# Redesigning an antibody Fv against a DUF6504 protein

The target is a DUF6504 domain-containing protein from Chloroflexota.

Target sequence (residues cited without a prefix): MTRLLQPAERITVDLEDGAPVRFVWRGRDHRVLYLVNRWRADAEWWRVRQWREHYKLITDSGLLLVIYYDLSREAWYVQQVYD

Starting Fv (heavy chain H: and light chain L:, each numbered sequentially): VH: EVQLVESGGGLVQPGGSLRLSCAASGYDFSRYGLHWVRQAPGKGLEWVGYNVALIDSINYNEKFKGRFTISSDKSKNTAYLQMNSLRAEDTAVYYCSRSSQGSRFKYWGQGTLVTVSS VL: DIQMTQSPSSLSASVGDRVTITCRASQAIDNYLAWYQQKPGKAPKLLIYSASWLQTGVPSRFSGSGSGTDFTLTISSLQPEDFATYYCQETYSTPTTFGQGTKVEIK

The predicted pose of the binder on its target:
């Protein structure tokens, strides 16, 4: 049903008006067709702060997945893929 | 328009200290990493480290950890590089840069020269 | 740390020439490779990121290719403004590291 990637896989993302529109994952280009949901995780802000902006996306390649931006690492990752 | 202006460079004796500043404008300062990169005369580029002010995240090239301290002041949109125990090999132009994603350096200041000499 | 080795260290070329610069990483870095141009007295300018993606505003005569350990920057038809030093950078790990540079000079 859903595959949580452990570890999350790093990707490169193009943005338009602050929103992801394209990314490369496992050597292939994926264009964003639809943003399903967006949320922020600000976990452990009281110890070692983590700030992640999550995007649940549908792509032209037929993927339904979650990617996130990790502010402290300055990097995008694929977190989950839905079957 | 993103603008970055370094200042505070100059001549300093070995063993001395110097604080560089990077004044930033044209973007939300606290939400992006502000990186320091240096270049010795006639040499290549060397990454020093960065700070993400919003979350108080600081990352150093281990080579400089202990002698160099990166900090920022959000109220002034300014990043700082405190350099202590300076040596001749620290002579370089010091740039600040705002990354666009990862250590991808799209925006640069003009650089400030630090000369460490007797 | 990842070592980035550029070849050649310098080259001479004429306007209109096709120029190829290579960069080799000491370990696989996927496609996390950027290219910069630097002119004397100026800050570096980002040309290519993710090995092959052209930065906005960079002329299309610049292109990048490669993945893993071997990468290439190509200038399809050299222009007078392209005489500069070019650097590769791995953006895979911390610390991010640069190649030693390739100087492109007028023949």
């Amino acid at each position: 049903m859903t595959r949580l990637l452990q570890p999350a896989e790093r990707i490169t993302v193009d943005l338009e008006d602050g929103a992801p529109v394209r990314f490369v994952w496992r050597g292939r280009d994926h264009r964003v067709l639809y943003l399903v949901n967006r949320w922020r995780a600000d976990a452990e802000w009281w110890r070692v702060r983590q700030w992640r902006e999550h995007y649940k996306l549908i792509t032209d390649s037929g993927l339904l997945l979650v990617i996130y931006y990790d502010l402290s690492r300055e990097a995008w990752y694929v977190q989950q893929v839905y079957d | 328009e993103v603008q970055l202006v370094e200042s505070g460079g100059g001549l300093v004796q070995p063993g001395g200290s110097l604080r560089l500043s990077c004044a930033a404008s044209g973007y939300d300062f606290s939400r992006y990493g502000l990186h320091w990169v240096r270049q010795a005369p006639g040499k290549g580029l060397e990454w020093v480290g960065y700070n993400v002010a919003l979350i108080d995240s600081i990352n150093y090239n281990e080579k400089f950890k202990g002698r160099f301290t990166i900090s920022s002041d959000k109220s002034k949109n300014t990043a700082y590089l405190q350099m202590n125990s300076l040596r001749a090999e620290d002579t370089a132009v010091y740039y600040c840069s705002r990354s666009s994603q990862g250590s991808r350096f799209k925006y640069w200041g003009q650089g400030t020269l630090v000369t460490v000499s007797s | 740390d990842i070592q980035m080795t550029q070849s050649p260290s310098s080259l001479s070329a004429s306007v209109g020439d096709r120029v190829t610069i290579t960069c080799r990483a000491s370990q696989a870095i996927d496609n996390y490779l950027a290219w910069y141009q630097q002119k004397p007295g100026k800050a570096p300018k980002l040309l290519i990121y993710s090995a092959s993606w052209l930065q906005t505003g960079v002329p299309s005569r610049f292109s990048g290719s490669g993945s893993g350990t071997d990468f290439t920057l190509t200038i399809s038809s050299l222009q007078p403004e392209d005489f500069a030093t070019y650097y590769c950078q791995e953006t895979y790990s911390t610390p991010t590291t640069f190649g030693q540079g390739t100087k492109v000079e007028i023949k």

Every structure and every effect on binding here is a model's prediction, not a measurement.

## Trial 1: V to P at position H:52, N to D at H:59, S to T at H:99, Y to S at L:32

These four changes together rank far worse than the start, which remains the working design. Beforehand, H:V52 rests against target L71, H:N59 grazes S72, and H:S99 hydrogen-bonds to E74. L:Y32 lies against R10 and hydrogen-bonds to its backbone.

The variant cannot be placed reliably on the target, so its contacts are unknown. Serine offers much less surface than tyrosine, and proline could reshape CDR-H2, but no single change can be blamed.

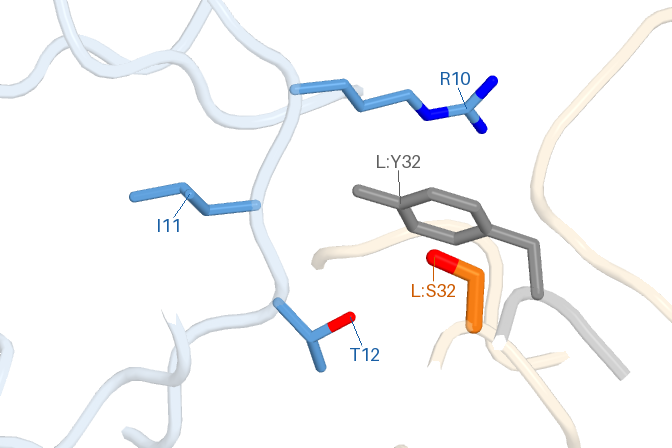
Y to S at position L:32 beside target R10, I11 and T12, with the old side chain gray, the new one orange and the target residues blue. Each close-up shows one of several predicted models, with close polar atoms joined by dashes; the text follows the consensus of the predictions, so the two can differ.

## Trial 2: Y to D at position L:32, W to Y at L:53

The pair is predicted to impair binding severely and is dropped. In the working design, L:Y32 covers R10, while L:W53 spreads across the target's strand residues T12, D14, R22 and V24.

No dependable pose emerges for the variant. Aspartate might look like a good partner for R10, but it removes an aromatic ring just as L:53 gets a smaller one. Lost surface coverage is a plausible cause.

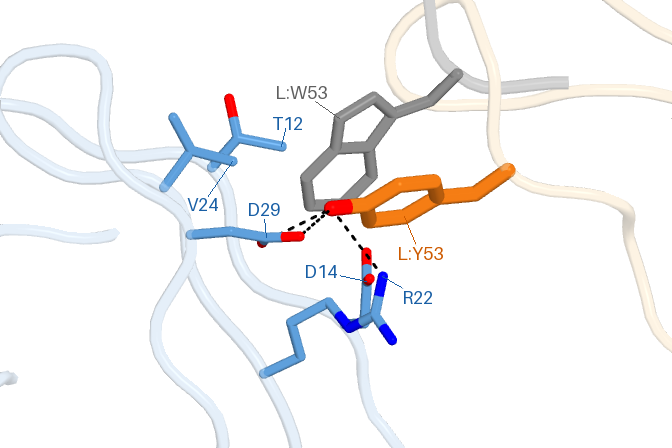
W to Y at position L:53, with target T12, D14, R22 and V24.

## Trial 3: R to K at position H:31, I to F at H:55

This variant underperforms badly in silico, so neither change is kept. H:R31 starts near the similarly charged R40, and H:I55 nestles among R49, W51, L71 and S72.

The new complex is too uncertain to read. Lysine retains the positive charge, and phenylalanine's rigid ring may not fit where isoleucine does, though either change could be responsible.

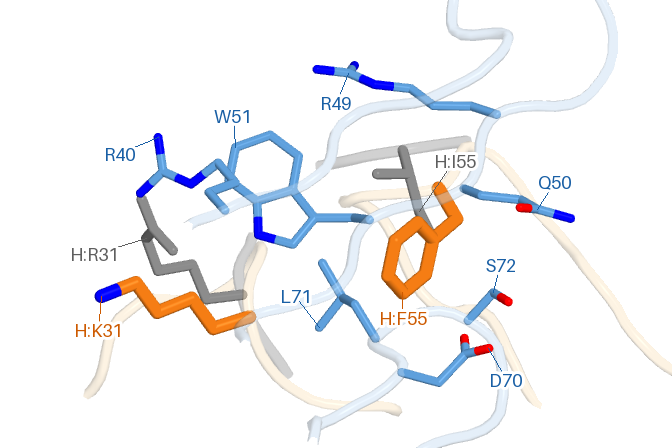
I to F at position H:55 and R to K at H:31, overlaid on the earlier pose near target R40, R49, W51, L71 and S72.

## Trial 4: S to R at position H:103, R to E at H:104

These CDR-H3 changes come out ahead in the prediction, and both enter the working design. H:S103 has no consistent target contact, whereas H:R103 lies along E74 and forms a salt bridge with it. H:R104 only brushes T12, and the glutamate replacing it has no lasting partner.

Nearby contacts shift too. H:Q101 trades its hydrogen bond to the V13 backbone and its packing with W76 for contact with L15 and a backbone hydrogen bond to W76. H:G102 loses its backbone bond to E74, and L:N31 gains a hydrogen bond to T12. Giving the acidic E74 a countercharge is the likeliest benefit, although the two changes are not tested separately.

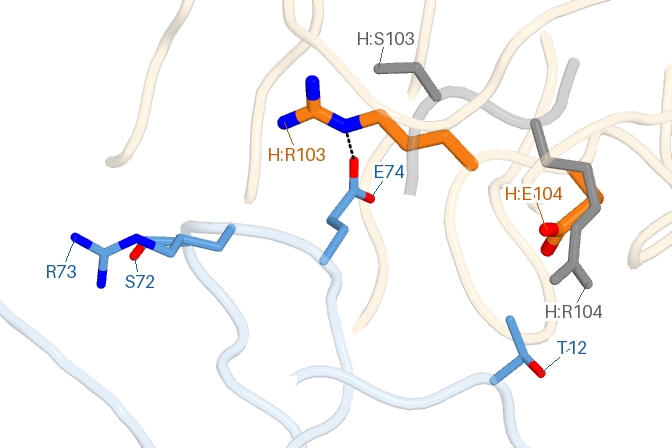
S to R at position H:103 and R to E at H:104, with target T12, S72, R73 and E74.

## Trial 5: G to N at position H:33, R to N at H:103

The result is expected to be a much weaker binder and is set aside. Both original residues hold E74, H:G33 through a backbone hydrogen bond and H:R103 through packing and its salt bridge.

The model finds no convincing placement afterward. Neutral asparagine cannot replace the charge pairing, and adding a side chain at H:33 may crowd the same glutamate.

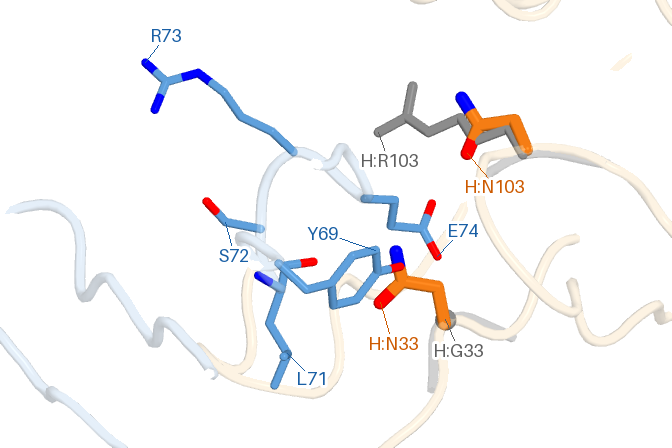
R to N at position H:103 and G to N at H:33, superimposed on the earlier pose near target L71, S72, R73 and E74.

## Trial 6: R to Y at position H:31, S to N at H:100

Predicted binding is about unchanged, and the working design stays as it is. By now H:R31 forms a salt bridge with E53 while still sitting near R40. Tyrosine instead hydrogen-bonds to E53 and leans against E53 and L71. H:N100 just reaches L15, where serine has no regular contact.

This may be an even trade, with extra packing and relief from repulsion offsetting the lost salt bridge.

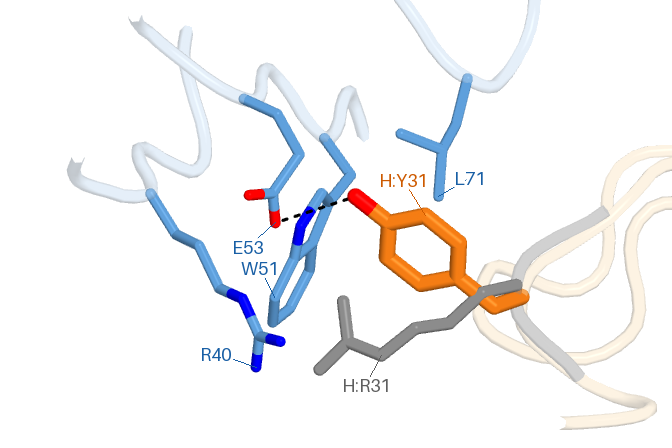
R to Y at position H:31, with target R40, W51, E53 and L71.

## Trial 7: I to T at position H:55, Y to F at L:32

This pair outperforms the working design in silico and is carried forward. Where H:I55 touches R49, W51, L71 and S72, threonine keeps the W51 contact and hydrogen-bonds to S72. H:S57 also settles against S72 with a hydrogen bond, while H:V52 leaves L71. Small hydroxyl side chains seem to suit this polar spot on the target's helix.

At L:32, phenylalanine gives up tyrosine's current hydrogen bond to the I11 backbone but still covers R10, I11 and T12. That suggests the ring matters more than its hydroxyl, although the gain belongs to the pair.

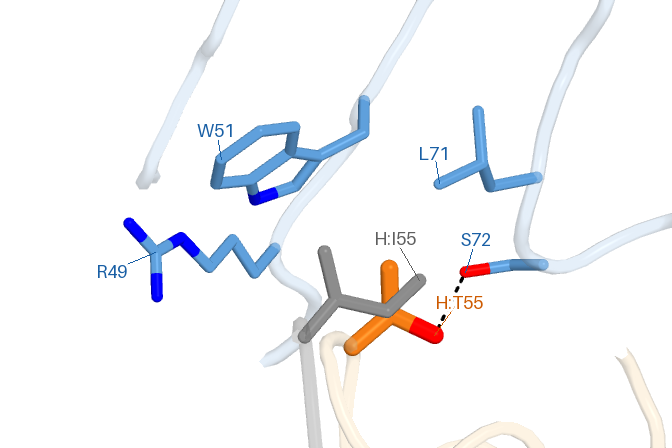
I to T at position H:55, with target R49, W51, L71 and S72.

## Trial 8: Q to R at position H:101, F to T at L:32

The combination comes out behind in the prediction and is not adopted. H:Q101 touches V13 and L15 and hydrogen-bonds to D14. Arginine instead lies against L15, Y69 and W76, forms a salt bridge with E53 and hydrogen-bonds to Y55. Both make the backbone bond to W76. L:T32 retains only T12 from phenylalanine's contacts.

Elsewhere, H:V52 and H:L54 gain packing, H:T55 and H:R103 lose some, and H:R31 loses its own bridge to E53. That bridge has therefore only changed hands, and uncovering R10 and I11 may outweigh whatever else arginine adds.

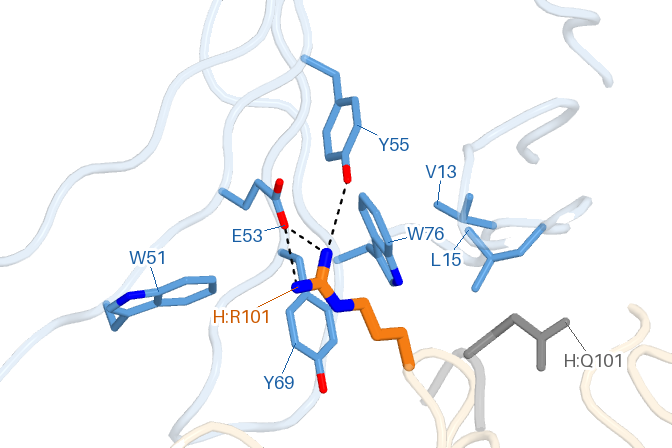
Q to R at position H:101, with target V13, L15, E53, Y55, Y69 and W76.

## Trial 9: R to L at position H:31, L to K at H:54, S to A at H:100, Q to R at H:101

Together these are predicted to improve binding, and all four join the working design. H:L31 gives up the E53 salt bridge, escapes the repulsion from R40 and rests on W51, a natural hydrophobic partner. H:K54 keeps leucine's contact with W51 and adds L71, though its charge sits near R49. Neither serine nor alanine at H:100 engages the target consistently.

H:R101 exchanges glutamine's V13 and D14 contacts for Y69, retaining L15 and the backbone bond to W76. H:V52 regains L71, and H:T55 shifts from W51 to L71. Better hydrophobic coverage may explain the gain. Since H:R101 is accommodated here, L:T32 becomes the stronger suspect in trial 8.

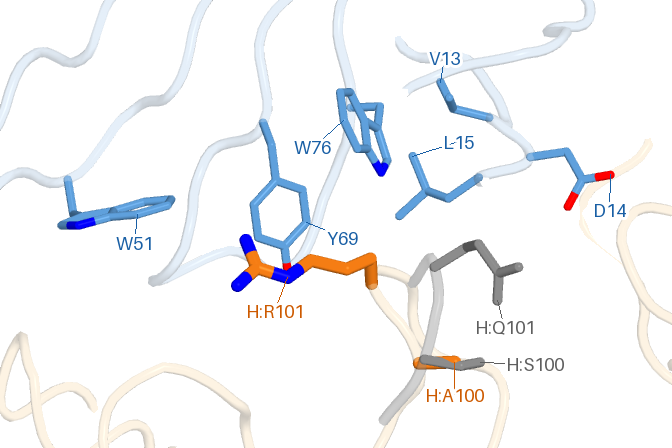
Q to R at position H:101 and S to A at H:100, with target V13, D14, L15, Y69 and W76.

## Trial 10: S to Y at position H:57, T to E at L:94

The variant ranks about level with the working design and is not kept. H:Y57 loses serine's hydrogen bond to S72 but lies across both S72 and R73. Position L:94 has no persistent target contact either way.

H:V52 picks up S72 and H:R101 gains a salt bridge with E53, while H:R103 loses its packing against E74. The gains and losses appear to cancel.

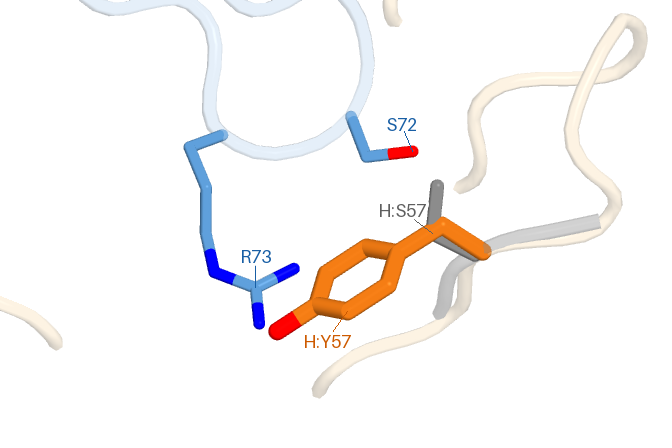
S to Y at position H:57, with target S72 and R73.

## Trial 11: Y to W at position H:50, F to L at L:32

These changes fall far behind in the prediction and are discarded. H:Y50 flanks E74 and hydrogen-bonds to the S72 backbone, while tryptophan touches both residues without that bond. L:L32 reaches R10 and T12 but misses I11, which phenylalanine also covers.

Packing of H:R103 with E74 and of L:N31 with V24 disappears, as does the hydrogen bond from L:S50 to T12. Both swaps look conservative, yet a well-placed hydroxyl and a flat ring may each be hard to replace.

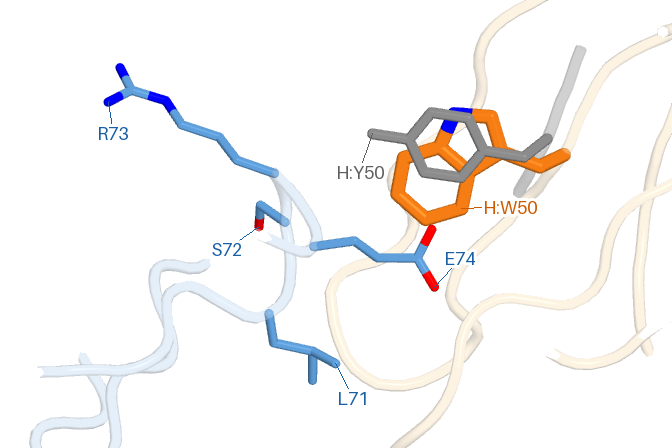
Y to W at position H:50, with target L71, S72, R73 and E74.

## Trial 12: S to Y at position H:57, S to N at H:99, W to Q at L:53, Y to W at L:92

A much weaker binder is expected from this set, so the working design stands. Beforehand, H:S57 hydrogen-bonds to S72, H:S99 to E74, and the L:Y92 backbone to R10. L:W53 now spans T12, V13, D14, R22, F23 and V24.

The variant has no trustworthy pose. Because H:Y57 is tolerated in trial 10, suspicion falls on the other changes, especially the loss of the broad ring at L:53 and the larger side chain beside E74.

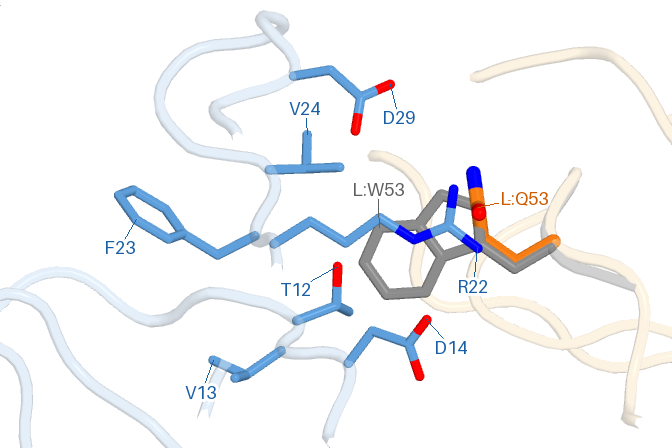
W to Q at position L:53, overlaid on the earlier pose beside target T12 to D14 and R22 to V24.

## Trial 13: Y to F at position H:32, G to A at H:33

This CDR-H1 pair ranks worse and is left out. H:Y32 only skims L71 and E74, and phenylalanine skims L71 alone. At H:33, alanine presses against E74, and glycine's backbone hydrogen bond to it is gone.

H:R103 also loses its salt bridge with E74, and H:Y50 its packing there. New contact between H:H35 and E74 and a salt bridge from H:D56 to R49 do not compensate. Even a methyl group may be enough to disturb the arrangement around E74, which fits trial 5.

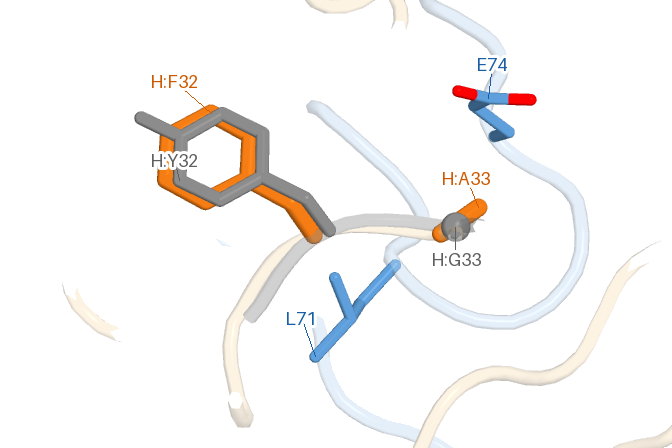
G to A at position H:33 and Y to F at H:32, with target L71 and E74.

## Trial 14: Y to I at position H:32, R to Y at H:101

In silico, this variant underperforms by a wide margin and is rejected. H:Y32 has only glancing contacts with L71 and E74, while H:R101 lies against L15 and Y69 and bonds through its backbone to W76.

No reliable complex is available to explain the drop. Tyrosine may be too rigid to follow arginine's path, or the branched isoleucine may distort the loop next to H:G33.

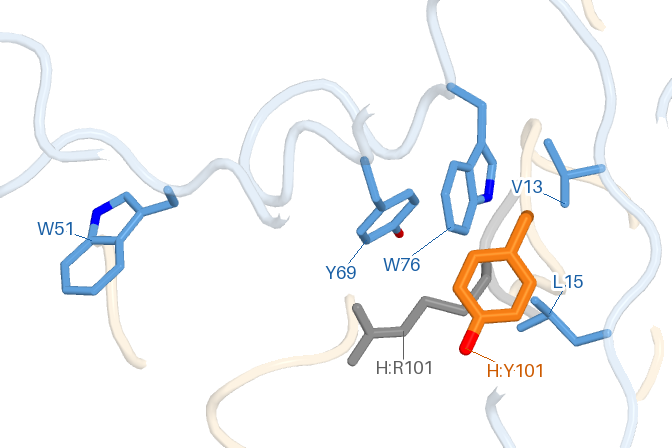
R to Y at position H:101, with target L15, Y69 and W76.

## Trial 15: R to Q at position H:101, W to F at L:53

Binding is predicted to suffer greatly, and neither change is retained. Glutamine keeps L15 and the backbone bond to W76 but loses Y69. Phenylalanine holds D14, R22 and V24 while giving up T12, V13 and F23.

Also lost are the hydrogen bonds from H:R103 to the R73 backbone and from L:S50 to T12, plus the contact between L:N31 and V24. Glutamine serves at H:101 in earlier working designs, so the smaller ring at L:53 is the likelier cause.

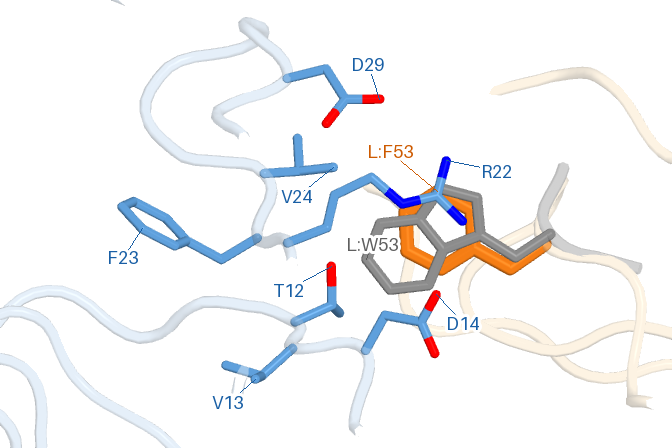
W to F at position L:53, with target T12 to D14 and R22 to V24.

## The final design and what the target wants

The best design overall comes from trial 9 and includes the changes from trials 4 and 7. It ranks far better than the start, and its interface is predicted with confidence.

Final Fv: VH: EVQLVESGGGLVQPGGSLRLSCAASGYDFSLYGLHWVRQAPGKGLEWVGYNVAKTDSINYNEKFKGRFTISSDKSKNTAYLQMNSLRAEDTAVYYCSRSARGREFKYWGQGTLVTVSS VL: DIQMTQSPSSLSASVGDRVTITCRASQAIDNFLAWYQQKPGKAPKLLIYSASWLQTGVPSRFSGSGSGTDFTLTISSLQPEDFATYYCQETYSTPTTFGQGTKVEIK

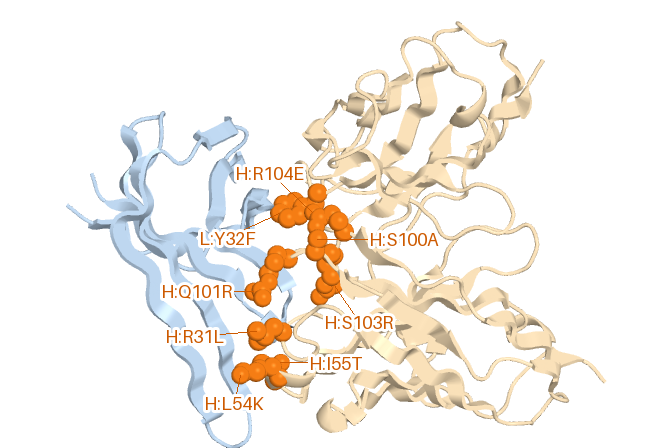
The whole final complex, with the target pale blue, the binder pale orange and side chains that differ from the start as orange spheres.

Every trial combines changes, so preferences at single positions are inferences. The predictions favor a snug polar site around target E74, with hydrogen bonds from the H:G33 backbone, H:H35 and H:S99, and a countercharge from H:R103. Tyrosine at H:50 flanks this site and bonds to the S72 backbone.

On the target's strands, they favor flat aromatic surfaces: phenylalanine at L:32 over R10 to T12, and tryptophan at L:53 across T12 to D14 and R22 to V24. Hydrogen bonds surround these rings, from L:N31 and L:S50 to T12, from L:Y49 to D14, and from the L:T91 and L:Y92 backbones to R10.

Target W51 and L71 appear to suit aliphatic contact from H:L31, H:V52 and the long side chain of H:K54. S72 takes small hydroxyl residues at H:55 and H:57, though H:57 tolerates tyrosine. A flexible arginine at H:101 reaches L15 and Y69.

The predictions disfavor variants that remove the ring at L:32, shrink it at L:53, add bulk around E74 at H:33, H:50 or H:99, neutralize H:103, or put an aromatic ring at H:55 or H:101.